# Minibinder design against a bacterial acetyltransferase

The site on this bacterial acetyltransferase posed a mixed chemical problem: aromatic and aliphatic side chains lay alongside acidic and basic ones, so a binder had to cover nonpolar surface while accommodating the charges around it. All structures and binding outcomes described here came from computation, not experiment.

Target sequence: MNIKPELDVTSDEHAAITALRNDAFPDHQVARSYYKQLPHMRALEYRDGRLVGYLGLDYRVMRVGESIFKVLGVIDFCVAKTHQGQGIGSAMLSELCEYSQRRDVDFIILISDLAKFYTDRGFRQIHAPSAWLRLHEHRNFGVAFEDLDDLLVKPISGKRWEPGYVDWLGYLF

Starting binder sequence: NREARETARGFTEAAKAALEKIGKDRKKQKVFAKKAVKAIKRLKKEYKGDPEAQEILEDIKAYIMAVSDSRPRNEGIL

Predicted starting complex, target first:
């Protein structure tokens, strides 16, 4: 898995990401390689010179109760349909966890309906009142104040995610 | 076309009112969003000759998608 800064992503890589994302997310197709906002880094997984696995990374500070955490967010995680069922997603997630160790990351976080897949892999599902910026099609639709029940978090630094109000301090993935 | 713009604004008002009644019920929000996007697609086709109506319909589409928390989800990483 190749993790690279957004500014190092080539035109050909953007095209490959766009194609993979649009195939994986047929109801959310866009003529660009990101959905809401550019990620800070891209993780790219190849087989035989073809892009088959992708995730975006967003490194931010979040407030949880009175705690401040540095989180590494996983955005638009997908595997090509032709290569699903081969453990590629699990391997990418394992490599990301290894990448995050001994780095300044308190938690890896994501939003998913696949709770069992992630809880089997050291994530915990969080149900909390939350705040985030509603961002869509490069427009700001104000701050949402709602309960979220599909946030999944994996501890990295040894800090504990205690119950508390979750402020994303930015857009929701 | 004045009629196209009035229809687009009327749809906008009705959609916002419906989302307000649905409130924070995420399942009902998602069902409404799918239905509303289909209606918007039909209205954009009907009024393709009115750029202002197109902009109004795109604005309400973006609002609906943002409020319903409609975003890419992939169950196929398994």
């Amino acid at each position: 898995m190749n993790i690279k800064p957004e500014l190092d992503v080539t035109s050909d890589e953007h095209a490959a990401i766009t194609a993979l994302r649009n195939d994986a997310f047929p109801d959310h197709q866009v003529a660009r390689s990101y959905y809401k906002q550019l990620p800070h880094m891209r993780a790219l997984e190849y087989r035989d010179g073809r892009l088959v696995g992708y995730l975006g990374l967003d490194y931010r500070v979040m407030r949880v109760g009175e705690s401040i955490f540095k989180v590494l967010g996983v955005i638009d995680f997908c595997v090509a349909k032709t290569h699903q069922g081969q453990g590629i997603g699990s391997a990418m997630l394992s490599e990301l966890c290894e990448y995050s160790q001994r780095r300044d990351v308190d938690f890896i976080i994501l939003i998913s309906d696949l709770a069992k897949f992630y809880t089997d892999r050291g994530f915990r599902q969080i149900h909390a009142p939350s705040a985030w910026l509603r961002l869509h099609e490069h427009r700001n639709f104000g701050v949402a104040f709602e309960d979220l029940d599909d946030l999944l978090v994996k501890p990295i630094s040894g800090k504990r995610w205690e119950p508390g109000y979750v402020d994303w301090l930015g857009y929701l993935f | 076309n004045r009629e196209a713009r009035e229809t687009a604004r009327g749809f906008t008002e009705a959609a916002k009112a419906a989302l307000e009644k649905i409130g924070k019920d995420r399942k009902k929000q998602k069902v409404f969003a799918k239905k509303a996007v289909k209606a918007i697609k039909r209205l954009k086709k009907e009024y393709k000759g009115d750029p202002e109506a197109q902009e109004i319909l795109e604005d309400i589409k973006a609002y609906i998608m943002a409020v319903s928390d409609s975003r890419p989800r992939n169950e196929g990483i398994l």

The 78-residue starting binder met the target mainly through helix 3 and the C-terminal loop that followed it. Each mutant was made from, and compared with, the best design so far, called the template. Mutations always refer to binder residues.

1. Ala66Gln/Glu75Ile changed a helix 3 alanine that rested on target Phe141 and a loop glutamate with no lasting target contact. By prediction, the pair probably impaired binding, and it was dropped. The mutant could not be placed reliably on the target. Glutamine may have been too large or polar beside Phe141, but neither mutation was tested alone.

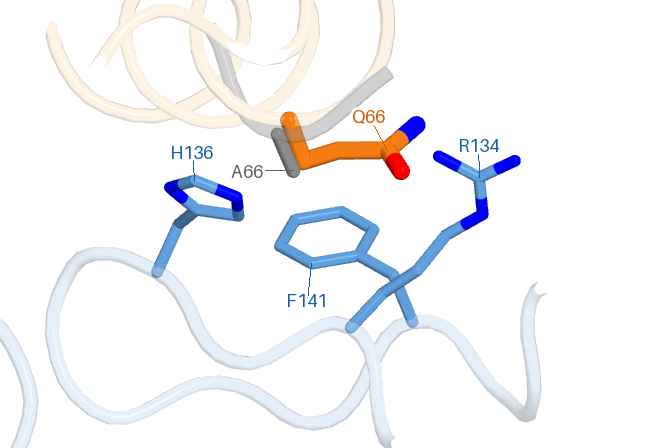
Ala66Gln with target Arg134, His136 and Phe141, showing the old side chain in gray, the new one in orange and target residues in blue. These views use one predicted model apiece and draw its polar contacts as dashes; only those that persist from model to model count as bonds in the text.

2. Ile77Val shortened a loop residue that lay against target Phe77, Cys78, Leu114, Phe117 and Tyr118. The mutation left predicted binding essentially unchanged, and the template stayed. Valine kept only Phe77 and Phe117. Binder Asp69 gained a salt bridge to target Lys36, while binder Arg71 lost its bridge to target Asp150. The hydrophobic patch apparently tolerated a smaller branched side chain.

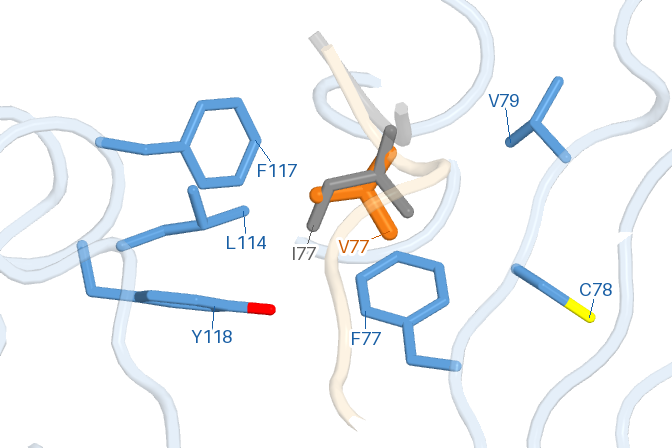
Ile77Val with target Phe77, Cys78, Leu114, Phe117 and Tyr118.

3. Lys30Arg exchanged basic residues at a helix 2 position that had no stable contact with the target. In the model, it probably left the binder holding the target more tightly, and the mutant became the template. Arginine made no stable contact either, although binder Leu78 now reached target Leu114. The contacts did not clearly explain the gain.

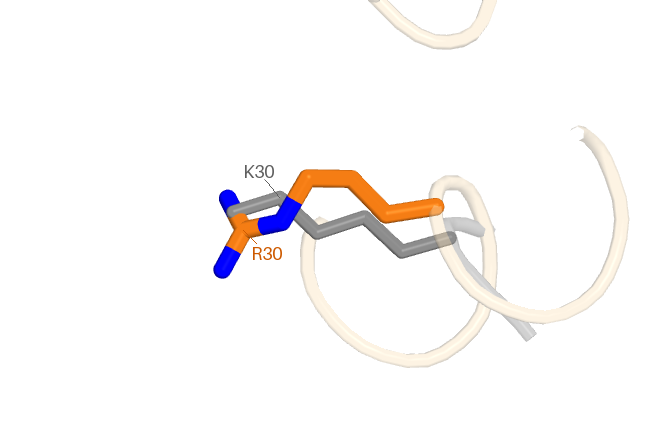
Lys30Arg, with no target residue near enough to be drawn.

4. Pro72His replaced a loop proline nestled among target Phe25, His28, Tyr35 and Asp76. Carrying it, the binder was expected to attach less firmly, so proline stayed. Histidine touched target Tyr35 and Phe173 and hydrogen-bonded to Asp76, but binder Ser70 and Arg71 lost their hydrogen bonds to target His28. Proline's rigid ring probably maintained a loop shape worth more than the new contacts made by binder Asn74 and Gly76.

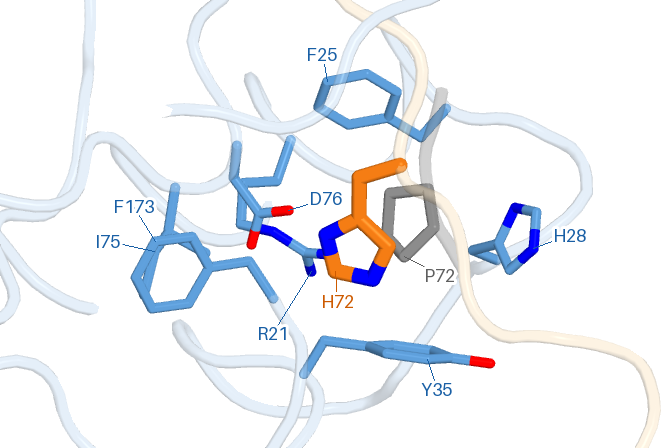
Pro72His with target Phe25, His28, Tyr35, Asp76 and Phe173.

5. Arg26Lys/Leu78Phe altered a helix 2 arginine that grazed the target around Trp132, Glu146 and Asp150, and the terminal leucine, which sat against target Phe77, Cys78, Val79, Leu114 and Phe117. With both in place, computed binding was about the same as for the template, which was retained. Binder Lys26 formed a salt bridge with target Glu146. The phenylalanine occupied much the same patch as leucine, also reaching target Gly89 and Tyr118. Both mutations preserved the original chemistry and may have been tolerated, though opposing effects could have cancelled.

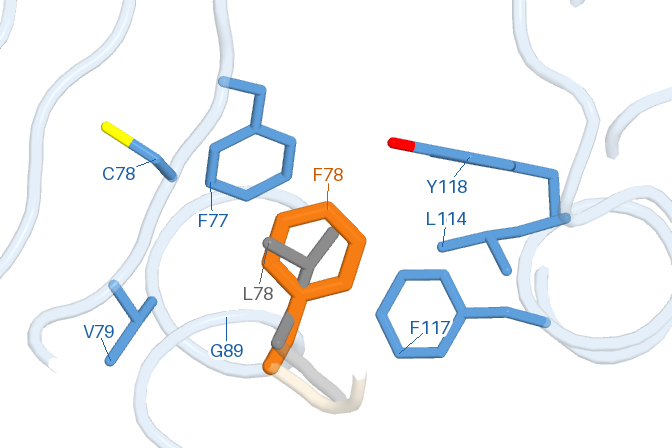
Leu78Phe with target Phe77, Val79, Gly89, Leu114, Phe117 and Tyr118.

6. Arg71Trp/Arg73Val removed two positive charges from the loop. Binder Arg71 had touched target Ile111, paired with Asp150 and hydrogen-bonded to the Phe173 backbone; binder Arg73 had bridged target Asp113 and Asp150. The mutations probably impaired binding as modelled and were discarded. Tryptophan kept a backbone hydrogen bond to target His28 and lay against Ile111, Asp150 and Leu172, while valine only brushed target Ala24 and Phe25. Lost charge pairing was a likely cause, though neither mutation could be singled out.

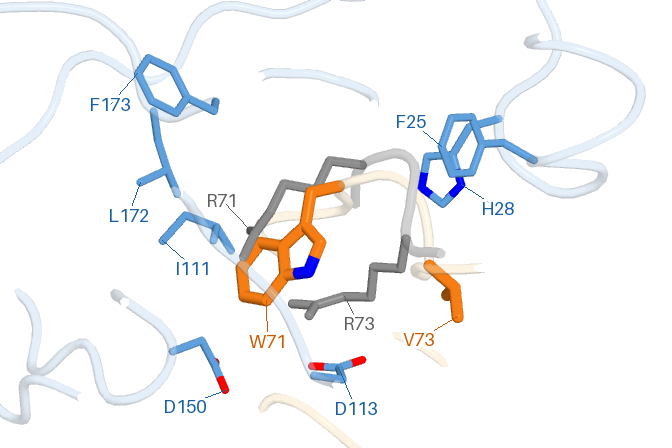
Arg71Trp/Arg73Val with target Phe25, His28, Ile111, Asp113, Asp150 and Leu172.

7. Val67Trp enlarged a helix 3 residue whose backbone hydrogen-bonded to target Arg134. This left modelled binding about where it had been, and valine was kept. Tryptophan preserved the hydrogen bond and added side-chain contact with Arg134. The extra bulk seemed to offer little at a position that engaged the target through its main chain.

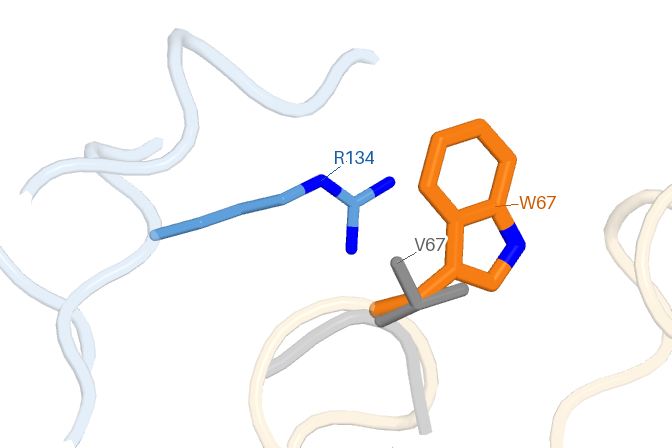
Val67Trp with target Arg134.

8. Ala62Ser/Arg71Lys changed a helix 3 alanine lying on target Phe141 and the loop arginine that engaged target His28, Ile111, Asp150 and Phe173. The pair probably made for tighter binding, according to the prediction, and both mutations entered the template. Serine only skimmed target His136 and Phe141. Lysine gave up the Asp150 salt bridge but kept the hydrogen bonds and settled against Phe173. Further along, binder Gly76 gained a hydrogen bond to target Gln84, and binder Ile77 took over from Leu78 against target Phe77. The loop may have seated better overall, but the credit could not be divided between the mutations.

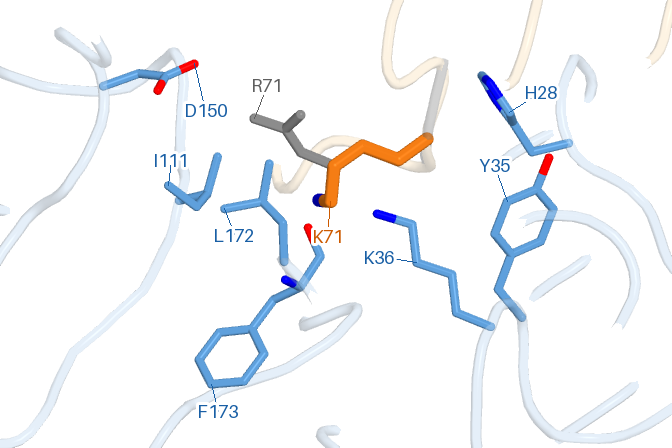
Arg71Lys with target His28, Ile111, Asp150 and Phe173.

9. Arg30Lys restored the original residue in helix 2, where arginine by now formed a salt bridge with target Asp113. With lysine back, the binder was predicted to attach less firmly, and arginine stayed. Lysine paired with target Asp150 instead. Arginine's longer reach and broader charged group may have suited this position, although its advantage in mutant 3 had appeared without a stable salt bridge.

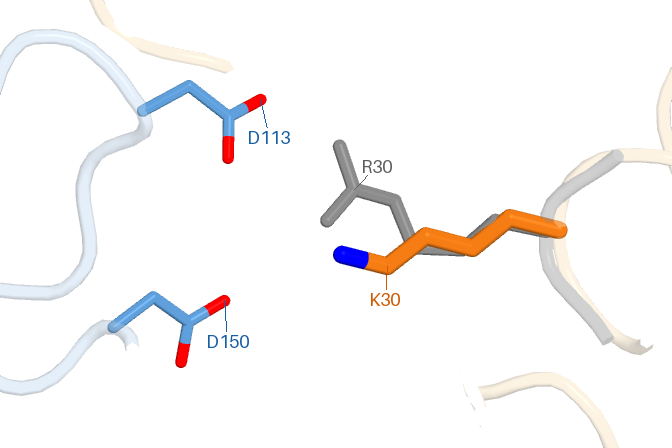
Arg30Lys with target Asp113 and Asp150.

10. Arg73Gly removed the loop side chain that bridged target Asp113 and Asp150. With glycine in place, computed binding was weaker than for the template, which was kept. Glycine made only glancing contact with target Phe25 and Phe77. Binder Arg26 switched from target Glu146 to Asp150, and binder Arg30 lost its bridge to Asp113. The missing positive charge was the likely cost, perhaps along with a more flexible loop.

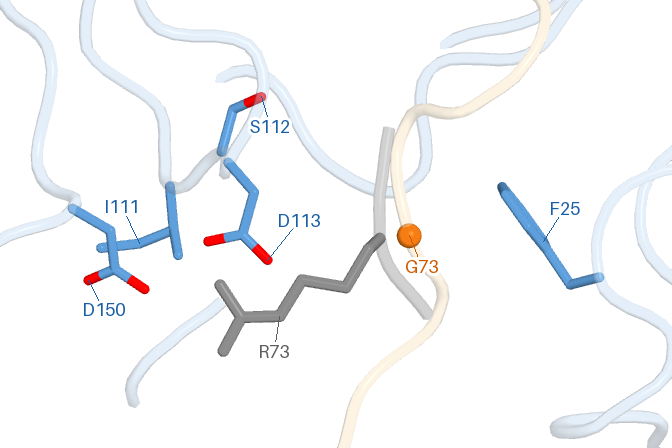
Arg73Gly with target Phe25, Ser112, Asp113 and Asp150.

11. Val67Asn/Arg73Glu changed the valine whose backbone bonded to target Arg134 and reversed the charge facing target Asp113 and Asp150. The calculation indicated that this probably impaired binding, and neither mutation was kept. Asparagine retained the backbone bond. Glutamate hydrogen-bonded to target Ser112 and the Asp113 backbone, but brought its negative charge close to that aspartate's. Repulsion in place of salt bridges was a plausible cause, though the asparagine's share was unknown.

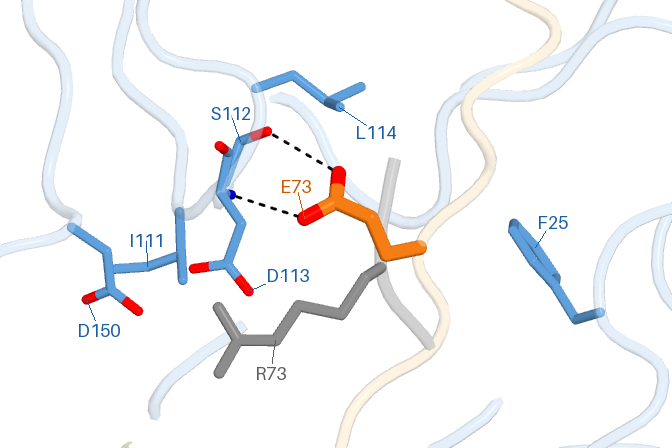
Arg73Glu with target Ser112, Asp113, Leu114 and Asp150.

12. Arg73Tyr put a neutral aromatic ring where arginine had paired with target Asp113 and Asp150. It greatly weakened predicted binding and was rejected. Tyrosine lay against target Ile111 and Asp113 and hydrogen-bonded to Asp150, while binder Arg30 lost its salt bridge and binder Pro72 lost contact with target Asp76. As with the other replacements here, the aspartates seemed to need a cation; the bulky ring may also have displaced the loop.

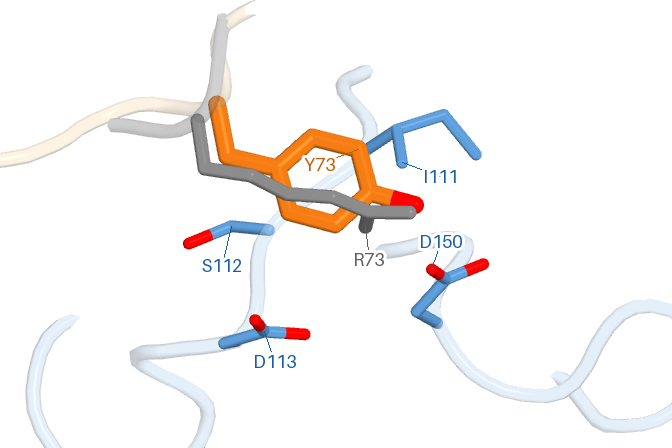
Arg73Tyr with target Ile111, Ser112, Asp113 and Asp150.

13. Arg26Trp replaced a helix 2 arginine that now touched target Trp132 and Leu148 and paired with Glu146, close to the like charge of target Arg134. In the prediction, it probably left the binder holding far less tightly, so arginine remained. No dependable bound arrangement emerged, leaving no contacts to inspect. Since lysine had been tolerated in mutant 5, loss of charge or the bulk of the indole were reasonable suspects.

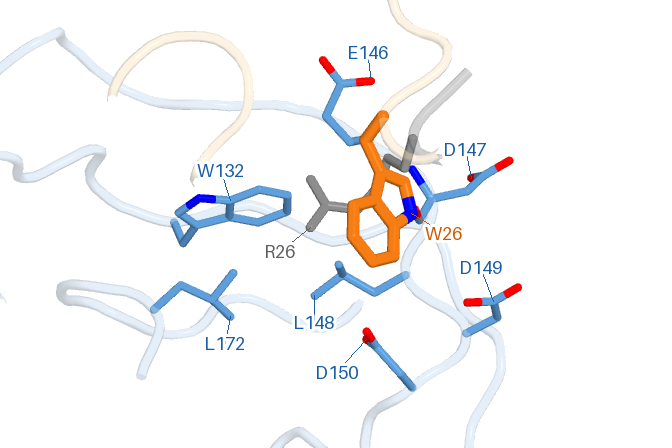
Arg26Trp with target Trp132, Glu146, Leu148, Asp149 and Asp150.

14. Lys71Gln neutralized the loop lysine that lay against target Phe173 and hydrogen-bonded to its backbone. Carrying glutamine, the binder was expected to attach less firmly, and lysine was retained. Glutamine kept the main-chain bond to target His28 and touched Tyr35 and Phe173, but lost the hydrogen bond to Phe173. Because that residue ended the target chain, a positively charged donor probably suited it better than an amide.

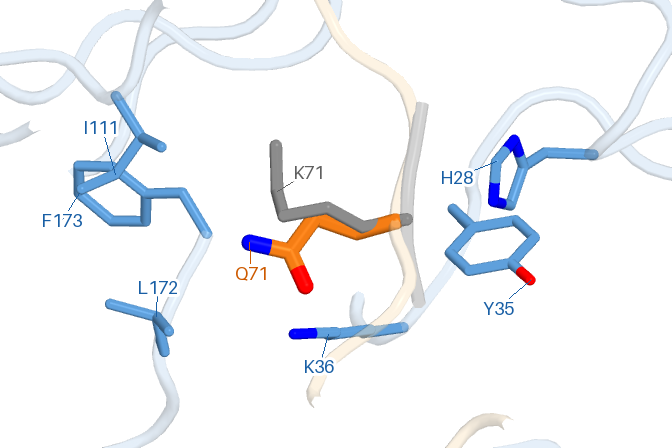
Lys71Gln with target His28, Tyr35 and Phe173.

15. Gln29Lys added a positive charge to helix 2, where glutamine had scarcely reached target Glu146. With lysine in place, predicted binding was far stronger than for the template, and this mutant replaced it. Lysine formed a salt bridge with Glu146 despite lying near target Arg134. Binder Arg26 moved from Glu146 to target Asp149 and Asp150. The lysine probably freed the arginine, letting the helix pair with more of this acidic stretch.

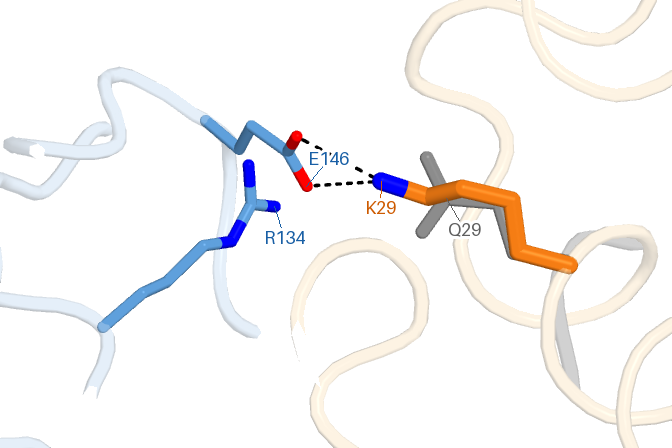
Gln29Lys with target Arg134 and Glu146.

16. Asp69Leu/Leu78Gly changed two loop residues. The aspartate had hydrogen-bonded to target Trp132, touched Leu172 and paired with Arg134, though near the like charge of Glu146; the leucine had covered target Phe77, Cys78, Leu114 and Phe117. As modelled, the pair probably impaired binding severely, and the template stood. Binder Leu69 still touched Trp132 and Leu172 but lacked the polar bonds, while binder Gly78 made only backbone hydrogen bonds to target Gln86 and Gly87. The lost salt bridge, the lost hydrophobic packing or both could have been responsible.

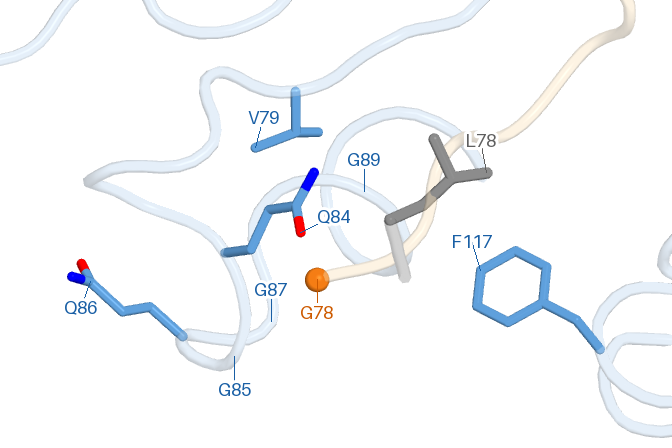
Leu78Gly with target Val79, Gln86, Gly87 and Phe117.

The best design was mutant 15, which carried Gln29Lys/Lys30Arg/Ala62Ser/Arg71Lys. It was predicted to bind far better than the starting design, and its interface was modelled with confidence.

Final binder sequence: NREARETARGFTEAAKAALEKIGKDRKKKRVFAKKAVKAIKRLKKEYKGDPEAQEILEDIKSYIMAVSDSKPRNEGIL

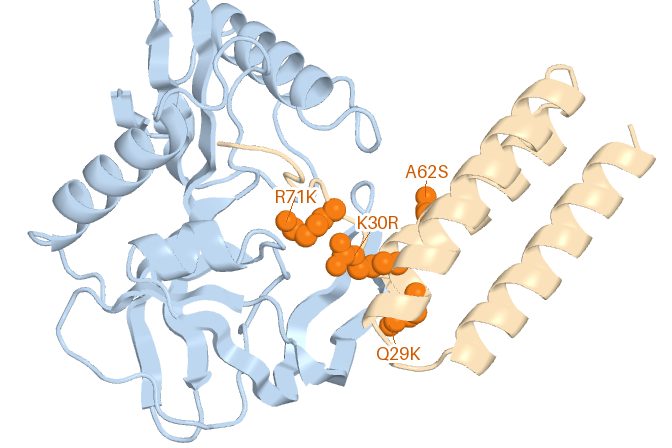
The final complex, with the target in pale blue, the binder in pale orange and side chains that differ from the start as orange spheres.

Above all, the predictions favored positive charge facing the target's Asp113, Glu146, Asp149 and Asp150. The binder supplied it through Arg26, Lys29 and Arg30 on helix 2 and Arg73 in the loop. They also favored a cationic donor at binder position 71 for target Phe173, and proline at 72 among the target's aromatic rings. The best design kept binder Asp69 beside target Arg134 and a large hydrophobic residue at 78 against target Phe77, Leu114 and Phe117, although those features were only removed together. Binder Tyr63 and Ala66 covered target Phe141.

The predictions argued against neutral or acidic residues at binder position 73, tryptophan at 26, glutamine at 71 and histidine at 72, and extra bulk at 67 brought no evident benefit. Trading a charge-paired arginine for an aromatic ring was among the costliest changes for predicted binding, even where the ring found contacts of its own.